Engineer: How does a helical binder grip a surface where exposed nonpolar side chains mix with charges and backbone groups, mostly on loops? The target is the bacterial peroxiredoxin Bcp: MALQVGDVAPEFELPASSNRTVKLSDFRGKKKVLLAFYPFAFSPVCSLQLPGLQQSLDKFQALNTEVLGISVDSKHSSTAFAEHLKLDFPLVSDFNKETTAAYGVLREGGFAERALFVIDKEGRIAYAHVNAIGEVPDNAPVFEVLQQLP

The starting minibinder has 81 residues: SELALSRMLDAQIERPVKFIEHLIAVIRAGEGYSAEELVDEIKSDFNFMREFYKGHPKQAQRVEDSIDELKRKNPDILNFN

Co-folded model of the target and the binder:
């Protein structure tokens, strides 16, 4: 069952696209985080979802918000996908699926739900929404929450 | 609109299948991850594709045909149901 607003965001330190490592607690006290779970690299809806986040990246940055994609792909797959889509934000690789499970968004088929979480500077979930796997997420509610957070 | 048409084209099965072929090539090259771990990624990808197209009979059949062809071409790696 997916985490809800008010829950403590589970910690992770994971490899990401382009030989990066992302540790969630590095943003504590500094930036808000949009954590965008997607099922797997090169899947149909992901190729619309992630470029949509890229197109709004300046808007997220103006709201002091780090954008992170996350899936159960290997970092090799995440790197290939980020390069293909020309993304400037990291795609985090939860290859052992532990973080995806901790957020309550691991499906029985072994892939992530399409879900958005906003994590505030104190490390708490401020927004949570799970979309159908064929649905492109709506970012308008995310911006509404981000605008209200310090 | 052109974006809606682009979404429909991007929902085609070919791009994910080509990527799975790439993962198989990575397994054969022996780079980075174990073959067992990358096979688990491929299993998850097949499960997603099956679930995504479940209500779309033509596309669902195309998915199964593509999986069968990948398994036929790579029986040493993709020896699972």
């Amino acid at each position: 069952m997916a985490l809800q607003v008010g829950d403590v965001a589970p910690e992770f330190e994971l490899p990401a696209s382009s030989n990066r490592t992302v540790k969630l607690s590095d943003f504590r006290g500094k930036k808000k985080v949009l954590l965008a779970f997607y099922p797997f690299a090169f899947s149909p809806v992901c190729s619309l979802q992630l470029p949509g986040l890229q197109q709004s990246l300046d808007k997220f940055q103006a709201l002091n918000t780090e954008v992170l994609g996350i899936s159960v792909d290997s970092k090799h797959s995440s790197t290939a996908f980020a390069e293909h889509l020309k993304l400037d934000f990291p795609l985090v690789s939860d290859f052992n699926k532990e973080t995806t499970a901790a957020y309550g968004v691991l499906r029985e088929g072994g892939f992530a739900e399409r879900a958005l979480f906003v994590i505030d500077k104190e490390g708490r979930i401020a927004y949570a929404h799970v979309n159908a796997i064929g649905e492109v997420p709506d970012n308008a509610p995310v911006f509404e929450v981000l605008q209200q957070l310090p | 609109s052109e974006l809606a048409l682009s979404r429909m084209l991007d929902a085609q099965i070919e791009r994910p299948v080509k990527f799975i072929e790439h993962l198989i090539a990575v397994i054969r090259a022996g780079e980075g991850y174990s073959a067992e771990e990358l096979v688990d990624e491929i299993k998850s990808d097949f499960n997603f594709m099956r679930e995504f197209y479940k209500g779309h009979p033509k596309q669902a059949q195309r998915v199964e045909d593509s999986i069968d062809e990948l398994k036929r071409k790579n029986p040493d790696i993709l020896n699972f149901n």

Analyst: It has to cover greasy patches while giving buried polar groups partners in place of water. Every structure and outcome here is a computed prediction, untested by experiment.

Engineer: Binder loop residue Y33 touches target S74, K75 and F95 and hydrogen-bonds to K75's backbone, while E37 on helix 2 meets that same F95. What's the verdict on Y33→M with E37→W?

Analyst: Unfavourable, with weaker predicted binding. No reliable pose emerges, so the new contacts are unknown, and neither mutation can be blamed alone.

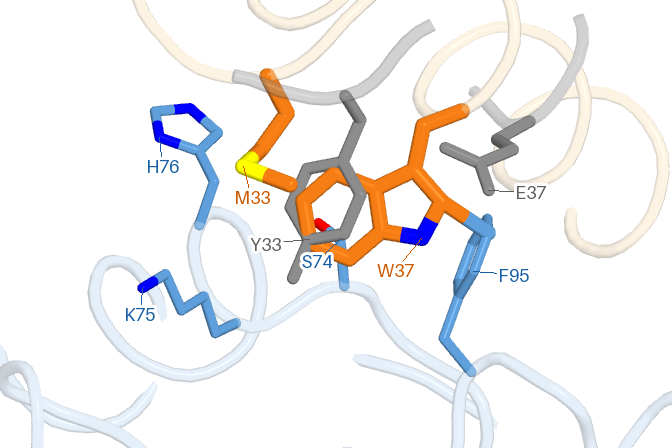
Y33→M and E37→W, with old side chains gray, new ones orange, and target S74, K75, H76 and F95 blue. Here and below, any dashes link polar atoms that lie close in one sampled model; only those that persist from model to model count as bonds in the text.

Engineer: How does E37→D alone, beside target F95, affect the bound state?

Analyst: The modelled bound state is essentially unaltered. Aspartate still reaches F95, so the extra length seems unnecessary. The starting design remains the current lead.

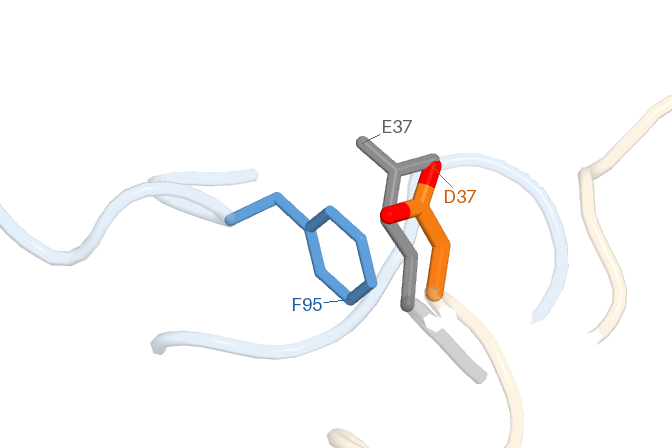
E37→D beside target F95.

Engineer: On helix 2, D45 touches target F40 and sits near the like-charged D73, while F52 covers target P44, V45, I133 and G134. Does D45→R with F52→Y strengthen, weaken or preserve binding?

Analyst: Strengthens it greatly, by this prediction, making this the current lead. R45 keeps the F40 contact, forms a salt bridge with D73 and hydrogen-bonds to target A41's backbone. Y52 keeps the same neighbours. Among other shifts, binder F19 gains target A80 and binder P16 loses F40. Turning repulsion into attraction is the likely reason, though this design doesn't separate the mutations.

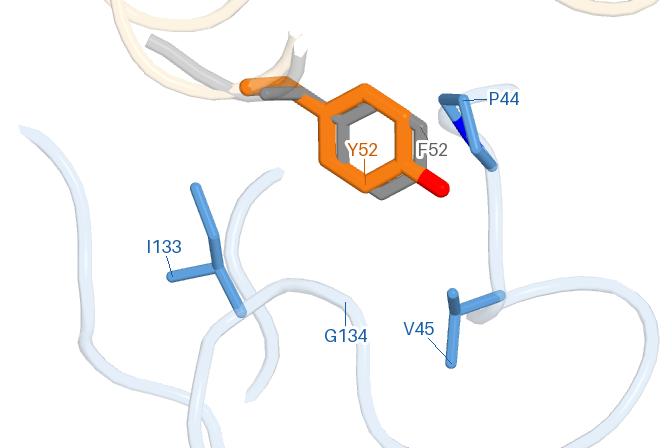
F52→Y among target P44, V45, I133 and G134.

Engineer: S44 on helix 2 now touches target F40 and hydrogen-bonds to target K97. What's the verdict on S44→Q?

Analyst: Neutral, with predicted binding unchanged. Glutamine lies against target F40, K97 and G110 but loses the hydrogen bond, perhaps an even trade. Serine stays.

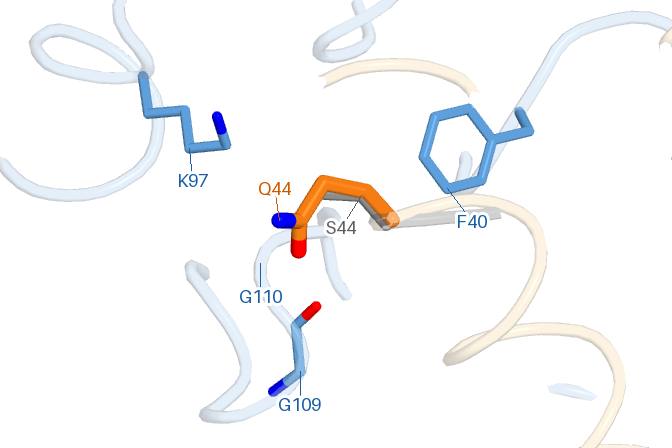
S44→Q with target F40, K97, G109 and G110.

Engineer: E51 on helix 2 forms a salt bridge with target R107 and touches target F111. How would you characterise the impact of E51→K?

Analyst: The modelled bound state is destabilised, so glutamate stays. Lysine keeps F111 and hydrogen-bonds to target E108's backbone, but that probably cannot repay losing the bridge and putting a positive charge near arginine.

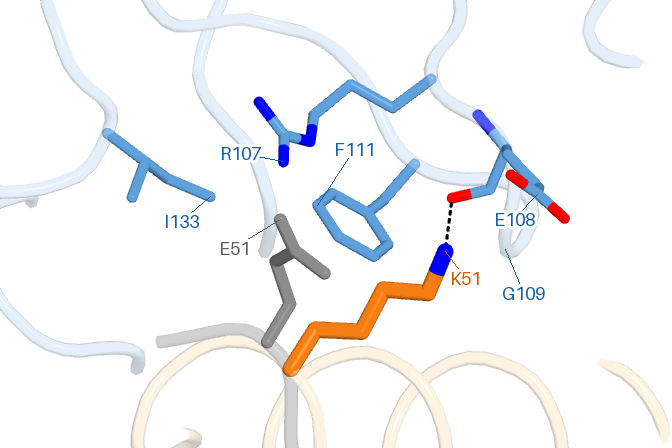
E51→K with target R107, E108 and F111.

Engineer: P16 on helix 1 only grazes target F42, S43 and P44. What's your best estimate for P16→M?

Analyst: Stronger predicted binding, and it joins the current lead. Methionine settles against S43 and P44, although binder R15 loses F42. A longer nonpolar side chain probably fills the space better, and replacing proline may also help the helix by restoring a backbone hydrogen-bond donor.

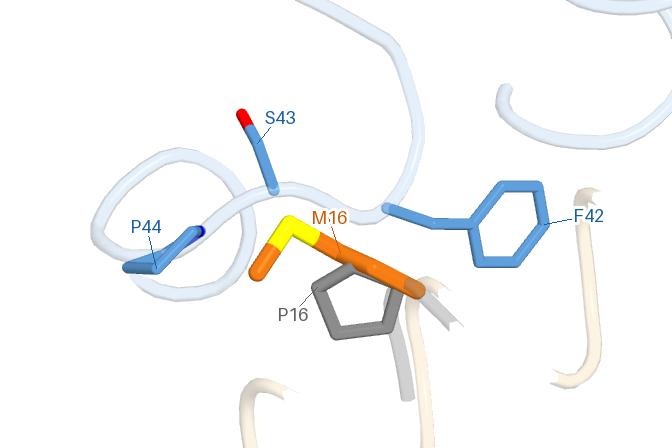
P16→M beside target F42, S43 and P44.

Engineer: R28 on helix 1 and E64 on helix 3 make no lasting target contact. What's the verdict on R28→K with E64→Q?

Analyst: Neutral in the prediction, so neither is kept. The replacements don't engage the target either, which probably explains it.

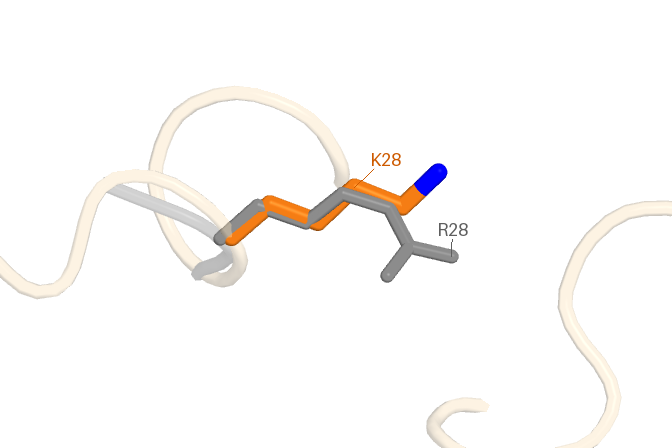
R28→K, with no target residue close enough to draw.

Engineer: Binder R45 engages target F40, D73 and the A41 backbone, while D65 on helix 3 has no steady target partner. What do R45→K and D65→S together do to the bound state?

Analyst: They are predicted to destabilise it severely, and both are dropped. Lysine retains F40 and the salt bridge but loses the backbone hydrogen bond, and binder S65 stays uninvolved. Arginine's branched tip may serve two partners better than lysine's single amine, but an effect of D65→S on the binder's fold can't be excluded.

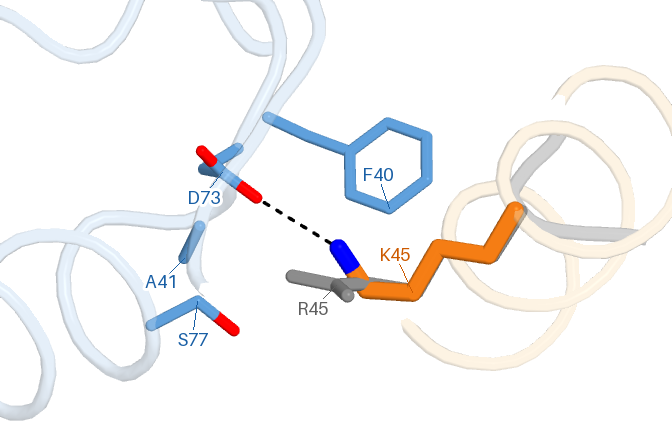
R45→K with target F40, A41, D73 and S77.

Engineer: Binder S44 still meets target F40 and hydrogen-bonds to target K97. Would S44→V strengthen, weaken or preserve binding?

Analyst: Strengthen it, by the computed estimate, so valine enters the current lead. It exchanges those partners for target G110 and F111. Binder M16 also gains F40, though binder E51 loses F111. Since glutamine also reaches G110 without benefit, a compact nonpolar group seems to suit this spot.

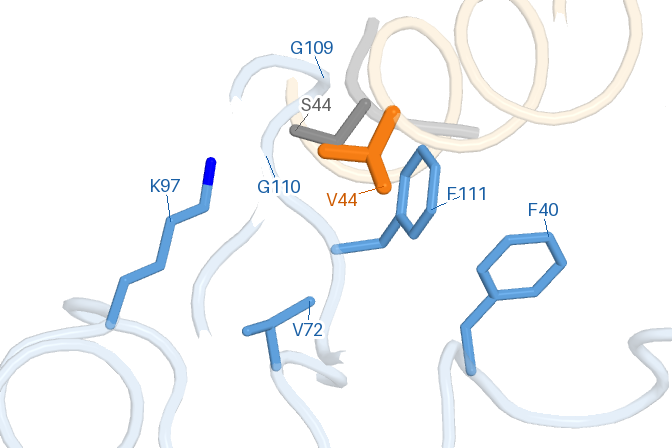
S44→V with target F40, V72, K97, G110 and F111.

Engineer: What's the verdict on R45→I, given that arginine's links to target F40, A41 and D73?

Analyst: Unfavourable: predicted binding weakens, and arginine stays. Isoleucine keeps only F40, suggesting that nonpolar contact cannot replace the salt bridge and hydrogen bond.

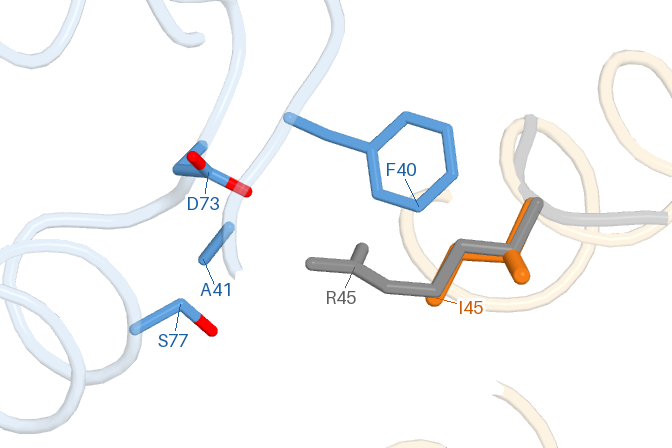
R45→I with target F40, A41, D73 and S77.

Engineer: Binder Y52 rests against target P44, I133 and G134. How does the reversion Y52→F affect the bound state?

Analyst: It is about the same in the model, so tyrosine stays. Phenylalanine covers the same residues, and the hydroxyl looks dispensable. That points to D45→R as the source of the earlier paired gain.

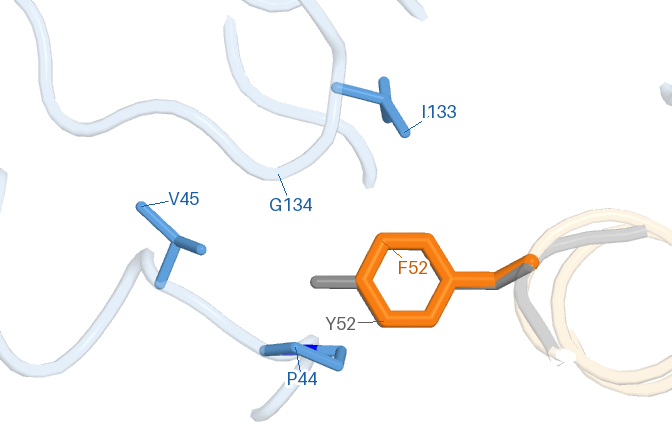
Y52→F among target P44, V45, I133 and G134.

Engineer: Could you estimate R45→M, again replacing the side chain that holds target F40, A41 and D73?

Analyst: It weakens binding, by this prediction, and is dropped. Methionine touches F40 but makes neither polar interaction. Flexible and branched nonpolar residues both fall short, so arginine's tip probably matters.

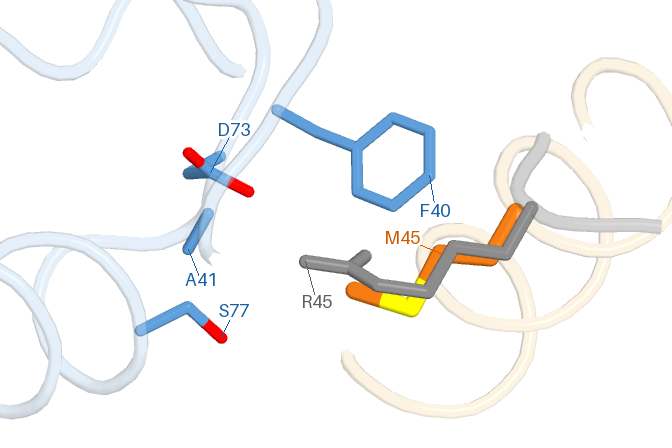
R45→M with target F40, A41, D73 and S77.

Engineer: Binder M16 now lies across target F40, S43 and P44. What's the verdict on M16→Q?

Analyst: Unfavourable, with weaker binding expected, so methionine stays. Glutamine swaps those contacts for a hydrogen bond to target F42's backbone. As the two are similar in size and both suit helices, nonpolar contact seems to be what counts.

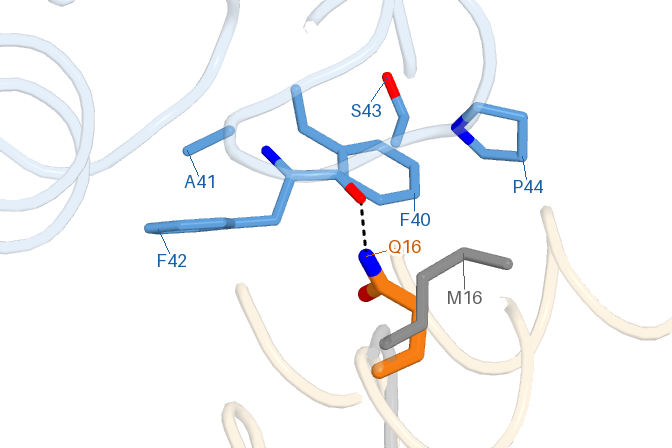
M16→Q beside the target loop from F40 to P44.

Engineer: R15 on helix 1 touches target F42 in the current lead. How would you characterise R15→K?

Analyst: The computed bound state is largely unaltered. Lysine also leans on F42, probably because either carbon chain can meet the ring. Arginine is retained.

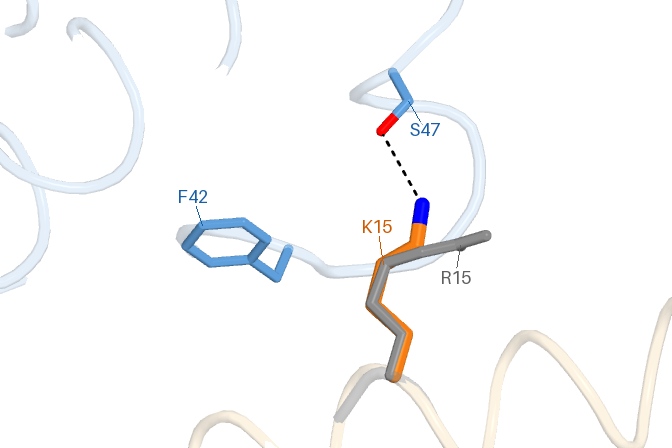
R15→K with target F42 and S47.

Engineer: What's your estimate for the reversion M16→P, where methionine covers target F40, S43 and P44?

Analyst: Predicted binding weakens sharply, so methionine stays. Proline merely brushes target F42 and P44, and binder H22 no longer rests against target H76. Lost nonpolar contact and a disturbed helix may both contribute.

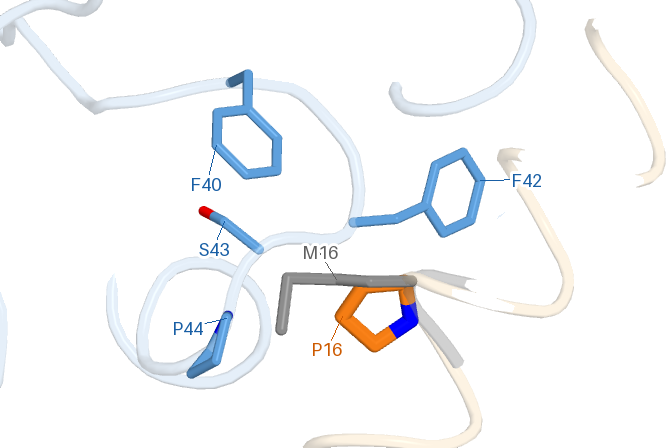
M16→P with target F40, F42, S43 and P44.

Engineer: D40 on helix 2 forms a salt bridge with target K97. What's the verdict on D40→Q?

Analyst: Neutral, with predicted binding unchanged, and aspartate stays. Glutamine loses the bridge and only skims target F95. The contacts don't explain why that costs so little.

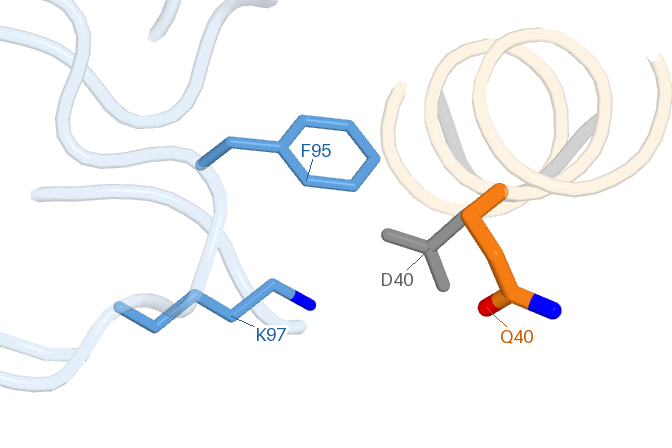
D40→Q with target F95 and K97.

Engineer: Q12 on helix 1 touches target P44. What does Q12→E do to the bound state?

Analyst: It leaves it much the same in the model, so glutamine stays. Glutamate keeps the contact, which seems to depend more on shape than charge.

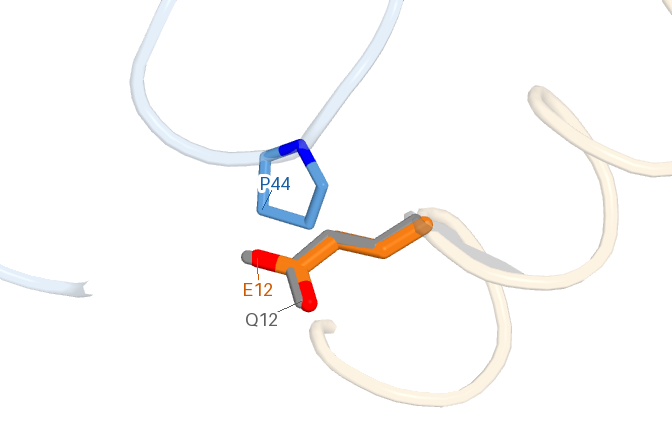
Q12→E beside target P44.

Engineer: Which design comes out best overall?

Analyst: The one carrying P16→M, S44→V, D45→R and F52→Y, with a confidently modelled interface and far better predicted binding than the start: SELALSRMLDAQIERMVKFIEHLIAVIRAGEGYSAEELVDEIKVRFNFMREYYKGHPKQAQRVEDSIDELKRKNPDILNFN

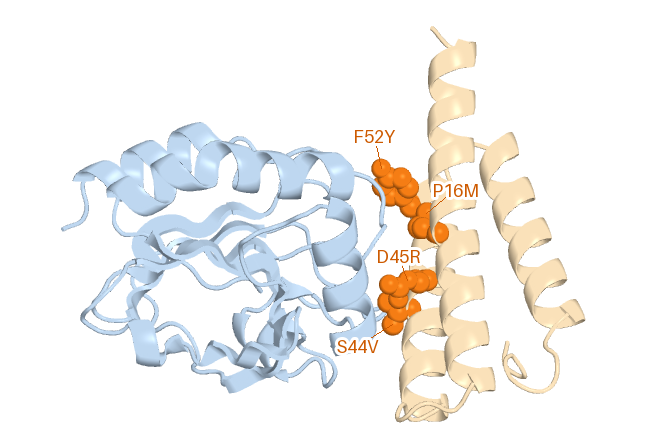
The whole final complex, target pale blue and binder pale orange, with side chains that differ from the start as orange spheres.

Engineer: So what does this target want from a binder?

Analyst: The predictions favour arginine at binder position 45, meeting target F40, D73 and the A41 backbone at once. They favour a long nonpolar side chain at 16 against the target's F40 to P44 loop, a compact one at 44 near target F111, and an acid at 51 facing target R107. Either phenylalanine or tyrosine serves at 52.

Binder F19 and F48 supply further aromatic contact, and binder H22, Y33, E41 and N47 add hydrogen bonds, though none is varied alone. Positions 12, 15, 37 and 40 tolerate the modest swaps tried. The predictions argue against proline or glutamine at 16, lysine at 51, nonpolar residues at 45, and Y33→M combined with E37→W. Aspartate and lysine at 45 also look poor, although that evidence comes from paired mutations.